# Side-Chain Substitutions in a Nanobody Against Acyl Carrier Protein

The target is an acyl carrier protein from Flavobacteriaceae.

Target sequence: MPEKNIQEIIQASFTKILGHDDFELKNETTAKDIDGWDSITHMMIINDIEEKLGIKFKLMDLMGLKNIEDLNHIISSKLG

Starting nanobody, numbered sequentially along the chain: EVQLVESGGGLVQAGGSLRLSCVASGITIEGDILAWYRQPPGNERDWVATIDDEATAYADSVKGRFTVSRDNAKNTLYLQMNSLEPEDTATYYCWDMQKNIWGQGTLVTVSS

The predicted pose of the binder on its target:
């Protein structure tokens, strides 16, 4: 899957779960930067990304996630 | 037919213990990331604990007092709650993150 499509998919998952697109997904972006991103919507976004990309996250992958850079690294590692 | 059903809630005095169960039917929980959340009266749903096949994680407010576990053969998720405090009063929900299925909740009331 092309890398540009992965970024568009991540953007789509955030927009779908949060119900708005008033945000920018930069490497340093965290939950504090985006309205509606809390512990529940976080896991719903992760689930949506799993479905769209056909990957499966482990709890250890998700522990320590601080920002979008961390998310991108984990996704890249799952896609190989 | 697909559901998660919590049980084990009730009234308990501060310092007491309860064990919550979450039984899955219509799905298999093995291999999934599973969580407990709680909703105190008049408040939003808060994360409590998460478990998968290899690891667990806990909210700071419950570390050392609560233990999440599961029994894949019984298709059941558990939450052992010790040293309960009045602030633990809430409706407790289980969640299968990967299937996005919530239980209906079980009420825990901790009296002082």
């Amino acid at each position: 899957m092309p890398e540009k499509n992965i970024q568009e998919i991540i953007q789509a998952s955030f927009t779908k779960i949060l119900g708005h697109d008033d945000f920018e997904l930069k490497n340093e972006t965290t939950a504090k930067d985006i309205d509606g991103w809390d512990s529940i919507t976080h896991m719903m976004i992760i689930n949506d990304i799993e479905e769209k990309l056909g990957i499966k996250f482990k709890l250890m992958d998700l522990m320590g996630l601080k920002n979008i850079e961390d998310l991108n690294h984990i996704i890249s590692s799952k896609l190989g | 037919e697909v559901q998660l059903v919590e049980s084990g809630g009730g009234l308990v005095q501060a310092g007491g213990s309860l064990r919550l169960s979450c039984v899955a039917s219509g799905i298999t929980i093995e291999g999934d990331i599973l969580a407990w959340y709680r909703q105190p009266p008049g408040n939003e749903r808060d994360w409590v604990a998460t478990i998968d096949d290899e690891a667990t994680a806990y909210a700071d407010s419950v570390k050392g007092r609560f233990t999440v576990s599961r029994d894949n053969a019984k298709n059941t998720l558990y939450l052992q709650m010790n040293s309960l405090e009045p602030e633990d009063t809430a409706t407790y929900y289980c969640w299968d993150m990967q299937k996005n299925i919530w239980g209906q909740g079980t009420l825990v009331t901790v009296s002082s």

The structures and binding effects described here, however plausible, are computed predictions and have not been measured.

## Candidate 1: I33→L, D52→V and A55→L

There is reason to expect that I33→L in CDR1, together with D52→V and A55→L in CDR2, makes binding much weaker. In the parent sequence, I33 lies against target K58, D52 hydrogen-bonds to the backbone of target L59, and A55 touches target L59 and M60. The candidate cannot be placed reliably on the target, so its contacts are unknown, and no single substitution can be blamed. All three are discarded.

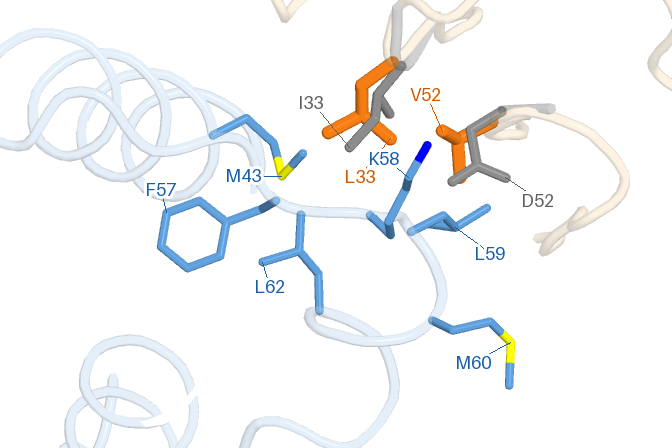
I33→L and D52→V laid onto the parent's pose near target M43, F57, K58, L59, M60 and L62, with old side chains gray, new ones orange and target residues blue. Each close-up shows one of several predicted models, with close polar atoms joined by dashes; only those that persist from model to model count as bonds in the text.

## Candidate 2: M97→I

The predicted effect of M97→I, in CDR3, on binding is favorable. Methionine contacts target M43 and L62, whereas isoleucine retains only M43, so the contacts alone do not explain the gain. Possibly the stiffer, branched side chain gives up less freedom on binding. I97 enters the parent sequence.

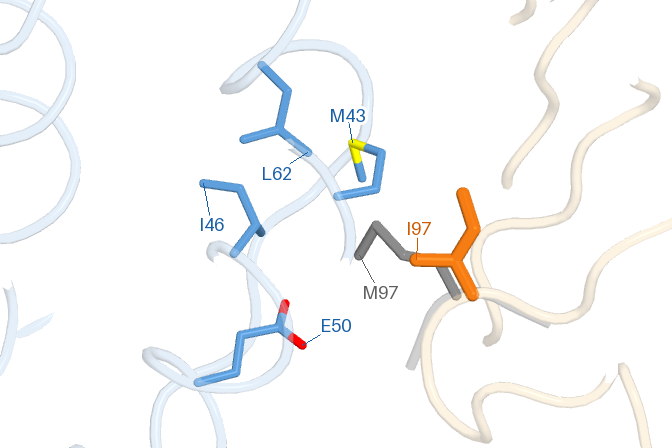
M97→I with target M43, I46, E50 and L62.

## Candidate 3: T50→V

The CDR2 variant T50→V is modelled as a binder roughly equivalent to the parent sequence. Threonine and valine have similar shapes and both rest against target L59, suggesting that the hydroxyl contributes little. Elsewhere, binder D46 replaces Y37 in hydrogen-bonding to target S39, and binder Q98 gains a bond to the backbone of target F57. T50 is retained.

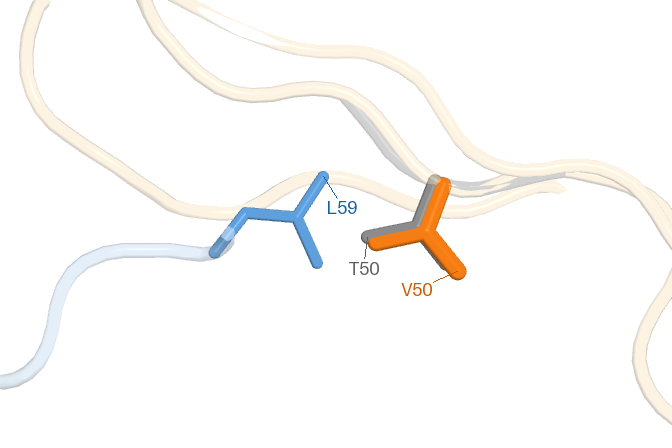
T50→V beside target L59.

## Candidate 4: Q98→R

The CDR3 substitution Q98→R can be expected to make binding stronger. Glutamine hydrogen-bonds to target E50 and, through its backbone, to target N47. Arginine instead forms a salt bridge with E50, lies along target K56 and hydrogen-bonds to the backbone of target F57.

Its long, positively charged side chain can serve several partners at once, which probably outweighs the loss of a backbone hydrogen bond from binder G31 to target K56. R98 is carried forward.

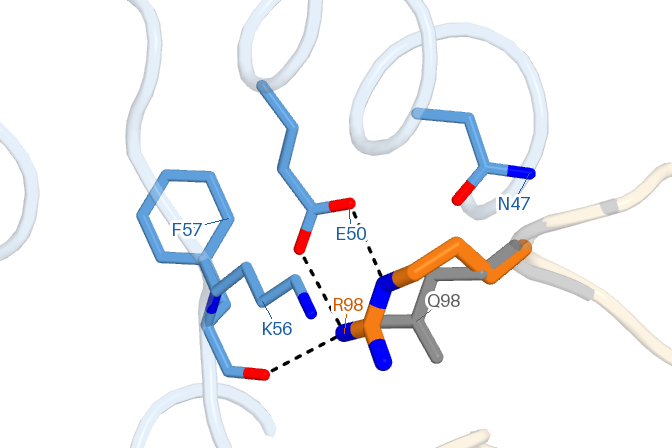
Q98→R with target N47, E50, K56 and F57.

## Candidate 5: W95→V

For W95→V, in CDR3, the computed effect on binding is strongly unfavorable. Tryptophan spans target I40, M43 and M44, a hydrophobic patch on a helix. The valine candidate has no dependable bound structure, but so small a side chain is unlikely to cover the same surface. The parent sequence keeps W95.

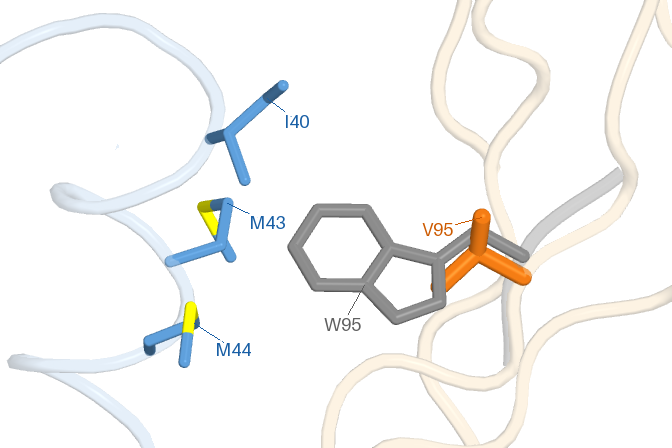
W95→V with target I40, M43 and M44.

## Candidate 6: W95→L

Variant W95→L behaves in the prediction as a severely compromised binder. Leucine holds none of tryptophan's contacts with target I40, M43 and M44, and binder I97 loses a backbone hydrogen bond to target N47. New contacts elsewhere, including binder R45 with target I40, do not compensate.

Since both aliphatic replacements fare badly, the patch appears to need the breadth of the indole ring as well as its hydrophobicity. W95 stays.

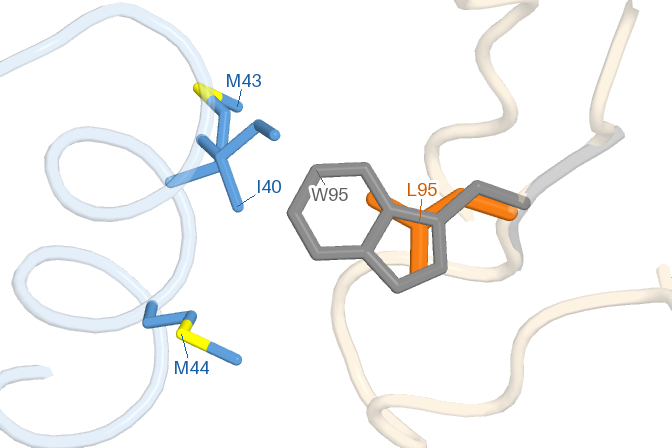
W95→L with target I40, M43 and M44.

## Candidate 7: I97→L

There is reason to expect that I97→L weakens binding to the target. Both isomers touch target M43, but leucine lacks the backbone hydrogen bond to target N47, while binder Y37 gains one to the backbone of target S39. Moving the side-chain branch away from the main chain may alter how CDR3 sits, although the contacts do not establish this. The substitution is dropped.

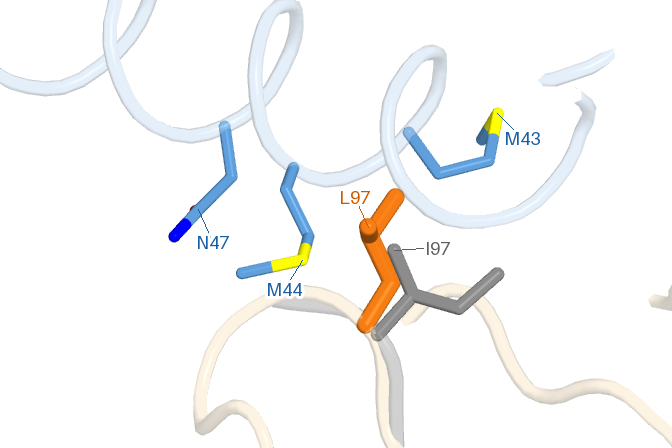
I97→L with target M43, M44 and N47.

## Candidate 8: I97→V

The computed effect of I97→V on binding is essentially null. Valine keeps the contact with target M43 and also lacks the bond to target N47, so losing that bond cannot alone explain the leucine result. Isoleucine and valine both branch at the β-carbon, unlike methionine and leucine, and a preference for this shape would fit all four residues. I97 remains.

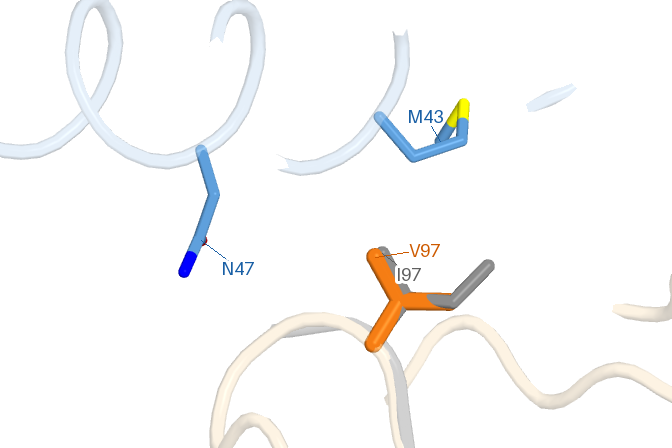
I97→V with target M43 and N47.

## Candidate 9: D52→V

Variant D52→V is modelled as a much poorer binder than the parent sequence. Valine still touches target L59, but its side chain cannot hydrogen-bond to that residue's backbone. Binder A55, I97 and R98 also lose contacts with target M60, N47 and F57, respectively, despite gains elsewhere.

Aspartate may therefore help to position the whole interface. This substitution could account for much of the outcome of candidate 1, and it is again discarded.

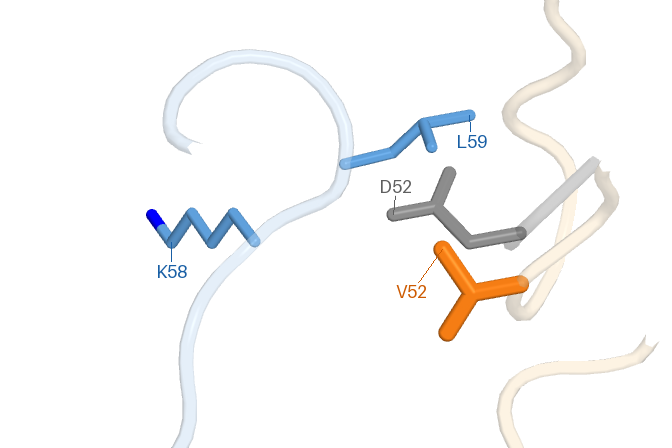
D52→V with target K58 and L59.

## Candidate 10: D52→R

D52→R is expected to make binding weaker. Arginine gives up target L59 for a salt bridge with target E50 and a hydrogen bond to the backbone of target F57, and it lies against the like-charged target K56. Meanwhile, binder R98 shifts its salt bridge from target E50 to E51.

The new arginine seems to compete for a site already served, while leaving the L59 backbone without its partner. D52 is kept.

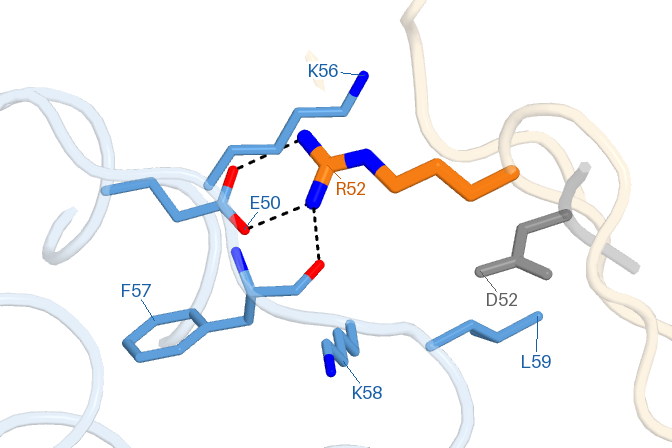
D52→R with target E50, K56, F57, K58 and L59.

## Candidate 11: A55→P

For A55→P, in CDR2, the predicted effect on binding is unfavorable. Alanine touches target L59 and M60, whereas proline reaches only M60. Proline also restricts the backbone and removes an amide hydrogen, which may distort the loop. A new salt bridge between binder D53 and target K58 does not make up the difference, and A55 stays.

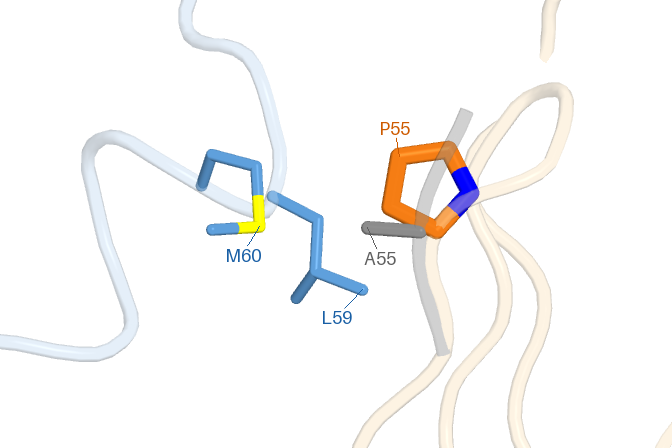
A55→P with target L59 and M60.

## Candidate 12: T50→W, D52→M and T56→L

The variant combining T50→W, D52→M and T56→L in CDR2 is predicted to be a greatly compromised binder. W50 adds target M43 to the existing L59 contact, and M52 touches target K58 and L59 but loses the hydrogen bond to the L59 backbone. L56, like threonine, only grazes the target.

The missing bond is a plausible cause, given the other results at position 52, but the bulk of W50 could also contribute. None of the three is adopted.

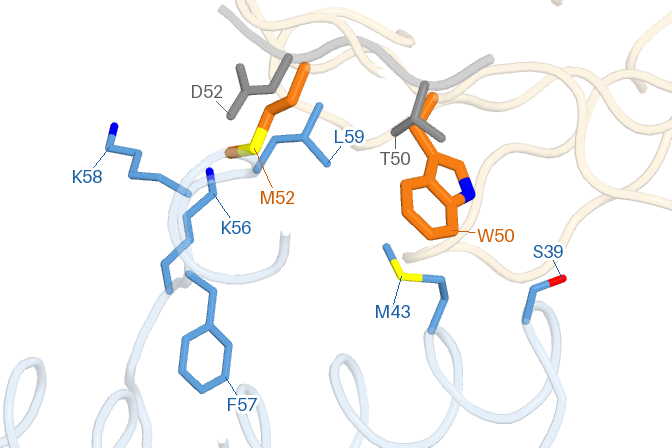
T50→W and D52→M with target S39, M43, K56, F57, K58 and L59.

## Candidate 13: T50→I

There is reason to expect that T50→I leaves binding about as strong as before. Isoleucine rests against target L59, just as threonine and valine do, so a little more hydrocarbon apparently adds nothing. In the binder framework, R45 gains contact with target I40, while E44 approaches the like-charged target D38. The parent sequence is unchanged.

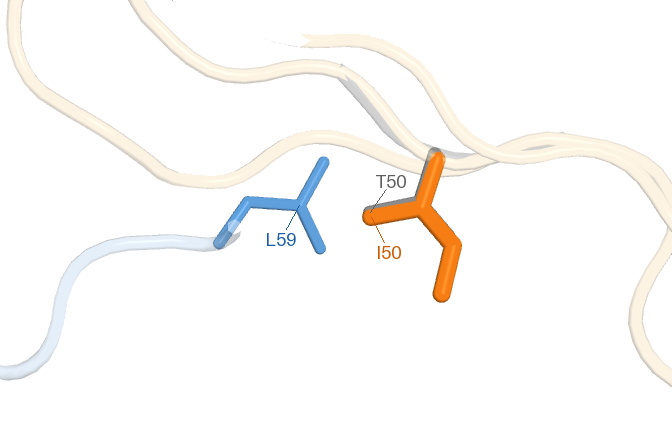
T50→I beside target L59.

## Candidate 14: T56→W

The modelled effect of T56→W on binding is close to null. Both residues merely brush target L59 and M63. This CDR2 position seems to lie at the rim of the interface, where a large ring is accommodated but finds little surface to bury. T56 is retained.

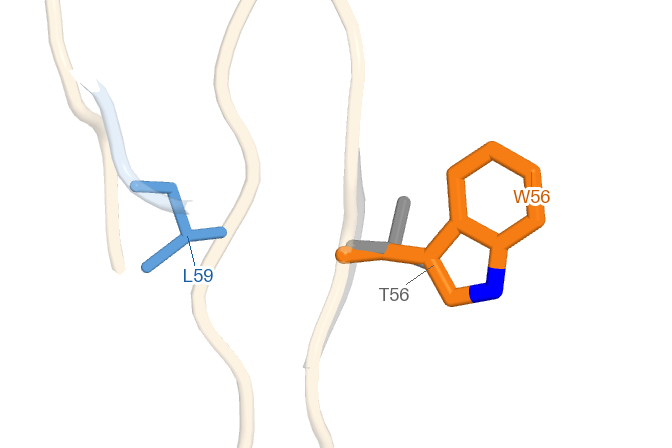
T56→W beside target L59.

## Candidate 15: G31→D, I33→M and R98→Q

The variant carrying G31→D, I33→M and R98→Q is predicted to bind about as well as the parent sequence. In CDR1, D31 gains a backbone hydrogen bond to target K56, and M33 settles against target K58, L59 and L62, where isoleucine makes at most glancing contact. In CDR3, Q98 gives up arginine's salt bridge with target E50 and its bond to the backbone of target F57.

Because candidate 4 favors arginine over glutamine, a gain in CDR1 may be offsetting a loss in CDR3. The combination is not carried forward.

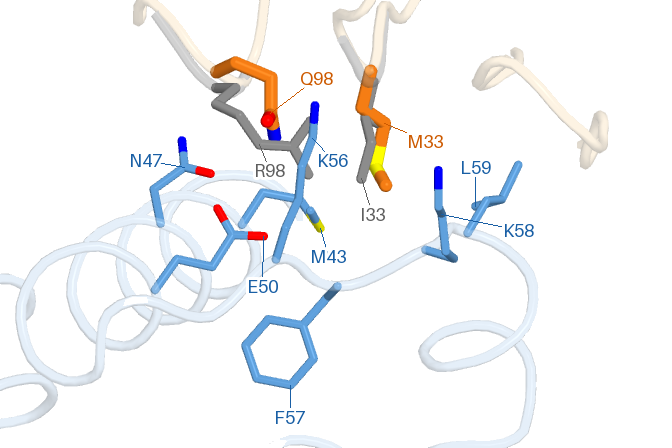
I33→M and R98→Q with target M43, N47, E50, K56, F57, K58 and L59.

## Candidate 16: E30→S, I33→M and N100→Y

Together, E30→S, I33→M and N100→Y are expected to strengthen binding. M33 again fits against target K58, L59 and L62. In CDR3, where asparagine only skims target M44, Y100 lies against target M44 and N47 and hydrogen-bonds to the latter. Binder position 30 makes no lasting contact as either residue.

The added contacts suggest that M33 and Y100 contribute, but no substitution is tested alone. All three enter the parent sequence.

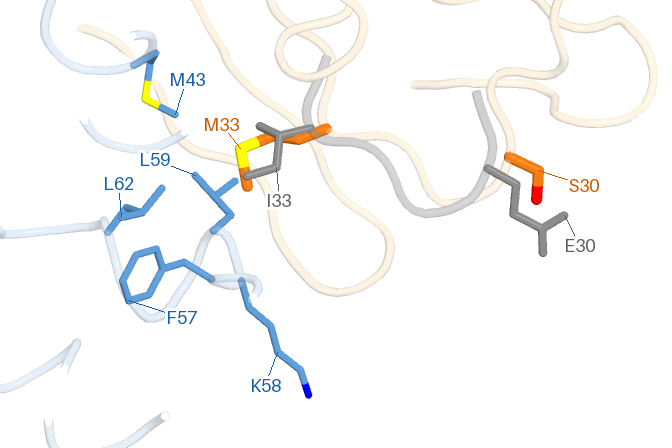
E30→S and I33→M with target M43, F57, K58, L59 and L62.

## Candidate 17: R98→F

The predicted effect of R98→F on binding is strongly unfavorable. Phenylalanine preserves the contact with target K56, but forms neither the salt bridge with target E50 nor the hydrogen bond to the backbone of target F57. Binder I97 also loses its bond to target N47. The site appears to need a hydrogen-bond donor, preferably a charged one, so R98 is kept.

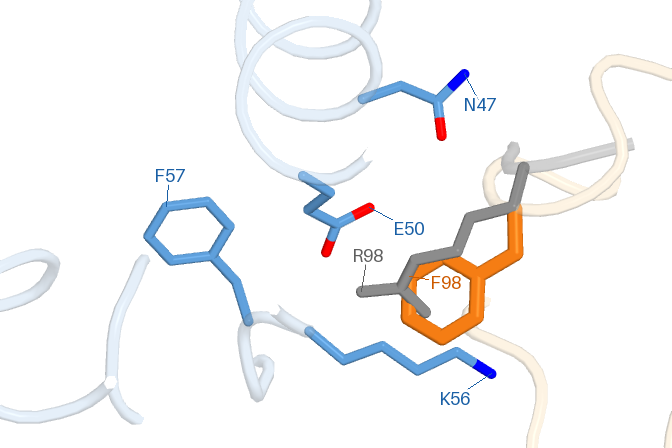
R98→F with target N47, E50, K56 and F57.

## The Resulting Design

Candidate 16 is the best design overall. It carries E30→S, I33→M, M97→I, Q98→R and N100→Y, has a confidently modelled interface, and is predicted to bind far better than the starting nanobody.

Final sequence: EVQLVESGGGLVQAGGSLRLSCVASGITISGDMLAWYRQPPGNERDWVATIDDEATAYADSVKGRFTVSRDNAKNTLYLQMNSLEPEDTATYYCWDIRKYIWGQGTLVTVSS

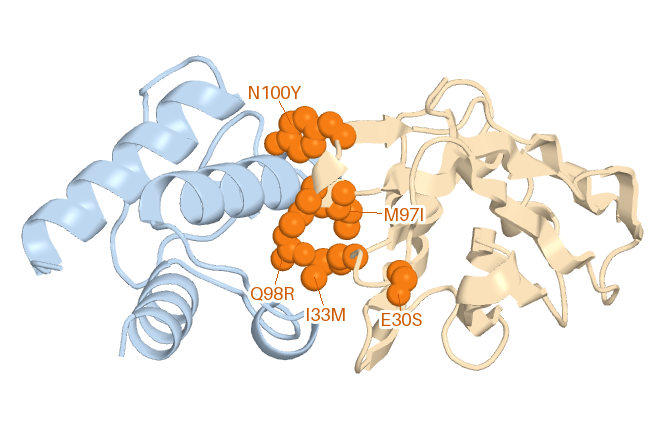
The whole final complex, with the target pale blue, the binder pale orange and side chains that differ from the start as orange spheres.

## What the Target Asks of a Binder

The predictions favor broad hydrophobic cover over target I40, M43 and M44. Binder W95 is central, supported by a β-branched residue at 97 and by framework Y37, R45 and W102. Binder Y100 and M33 extend the contact surface, although their benefit is seen only in combination with S30.

Two polar anchors are also favored: aspartate at binder position 52 for the backbone of target L59, and arginine at 98 for target E50 and the F57 backbone. Binder position 50 accepts threonine, valine or isoleucine, and 56 tolerates tryptophan without benefit.

The predictions argue against a smaller aliphatic residue at binder position 95, leucine at 97, proline at 55 and arginine at 52, and strongly against trading either polar anchor for a hydrophobic side chain.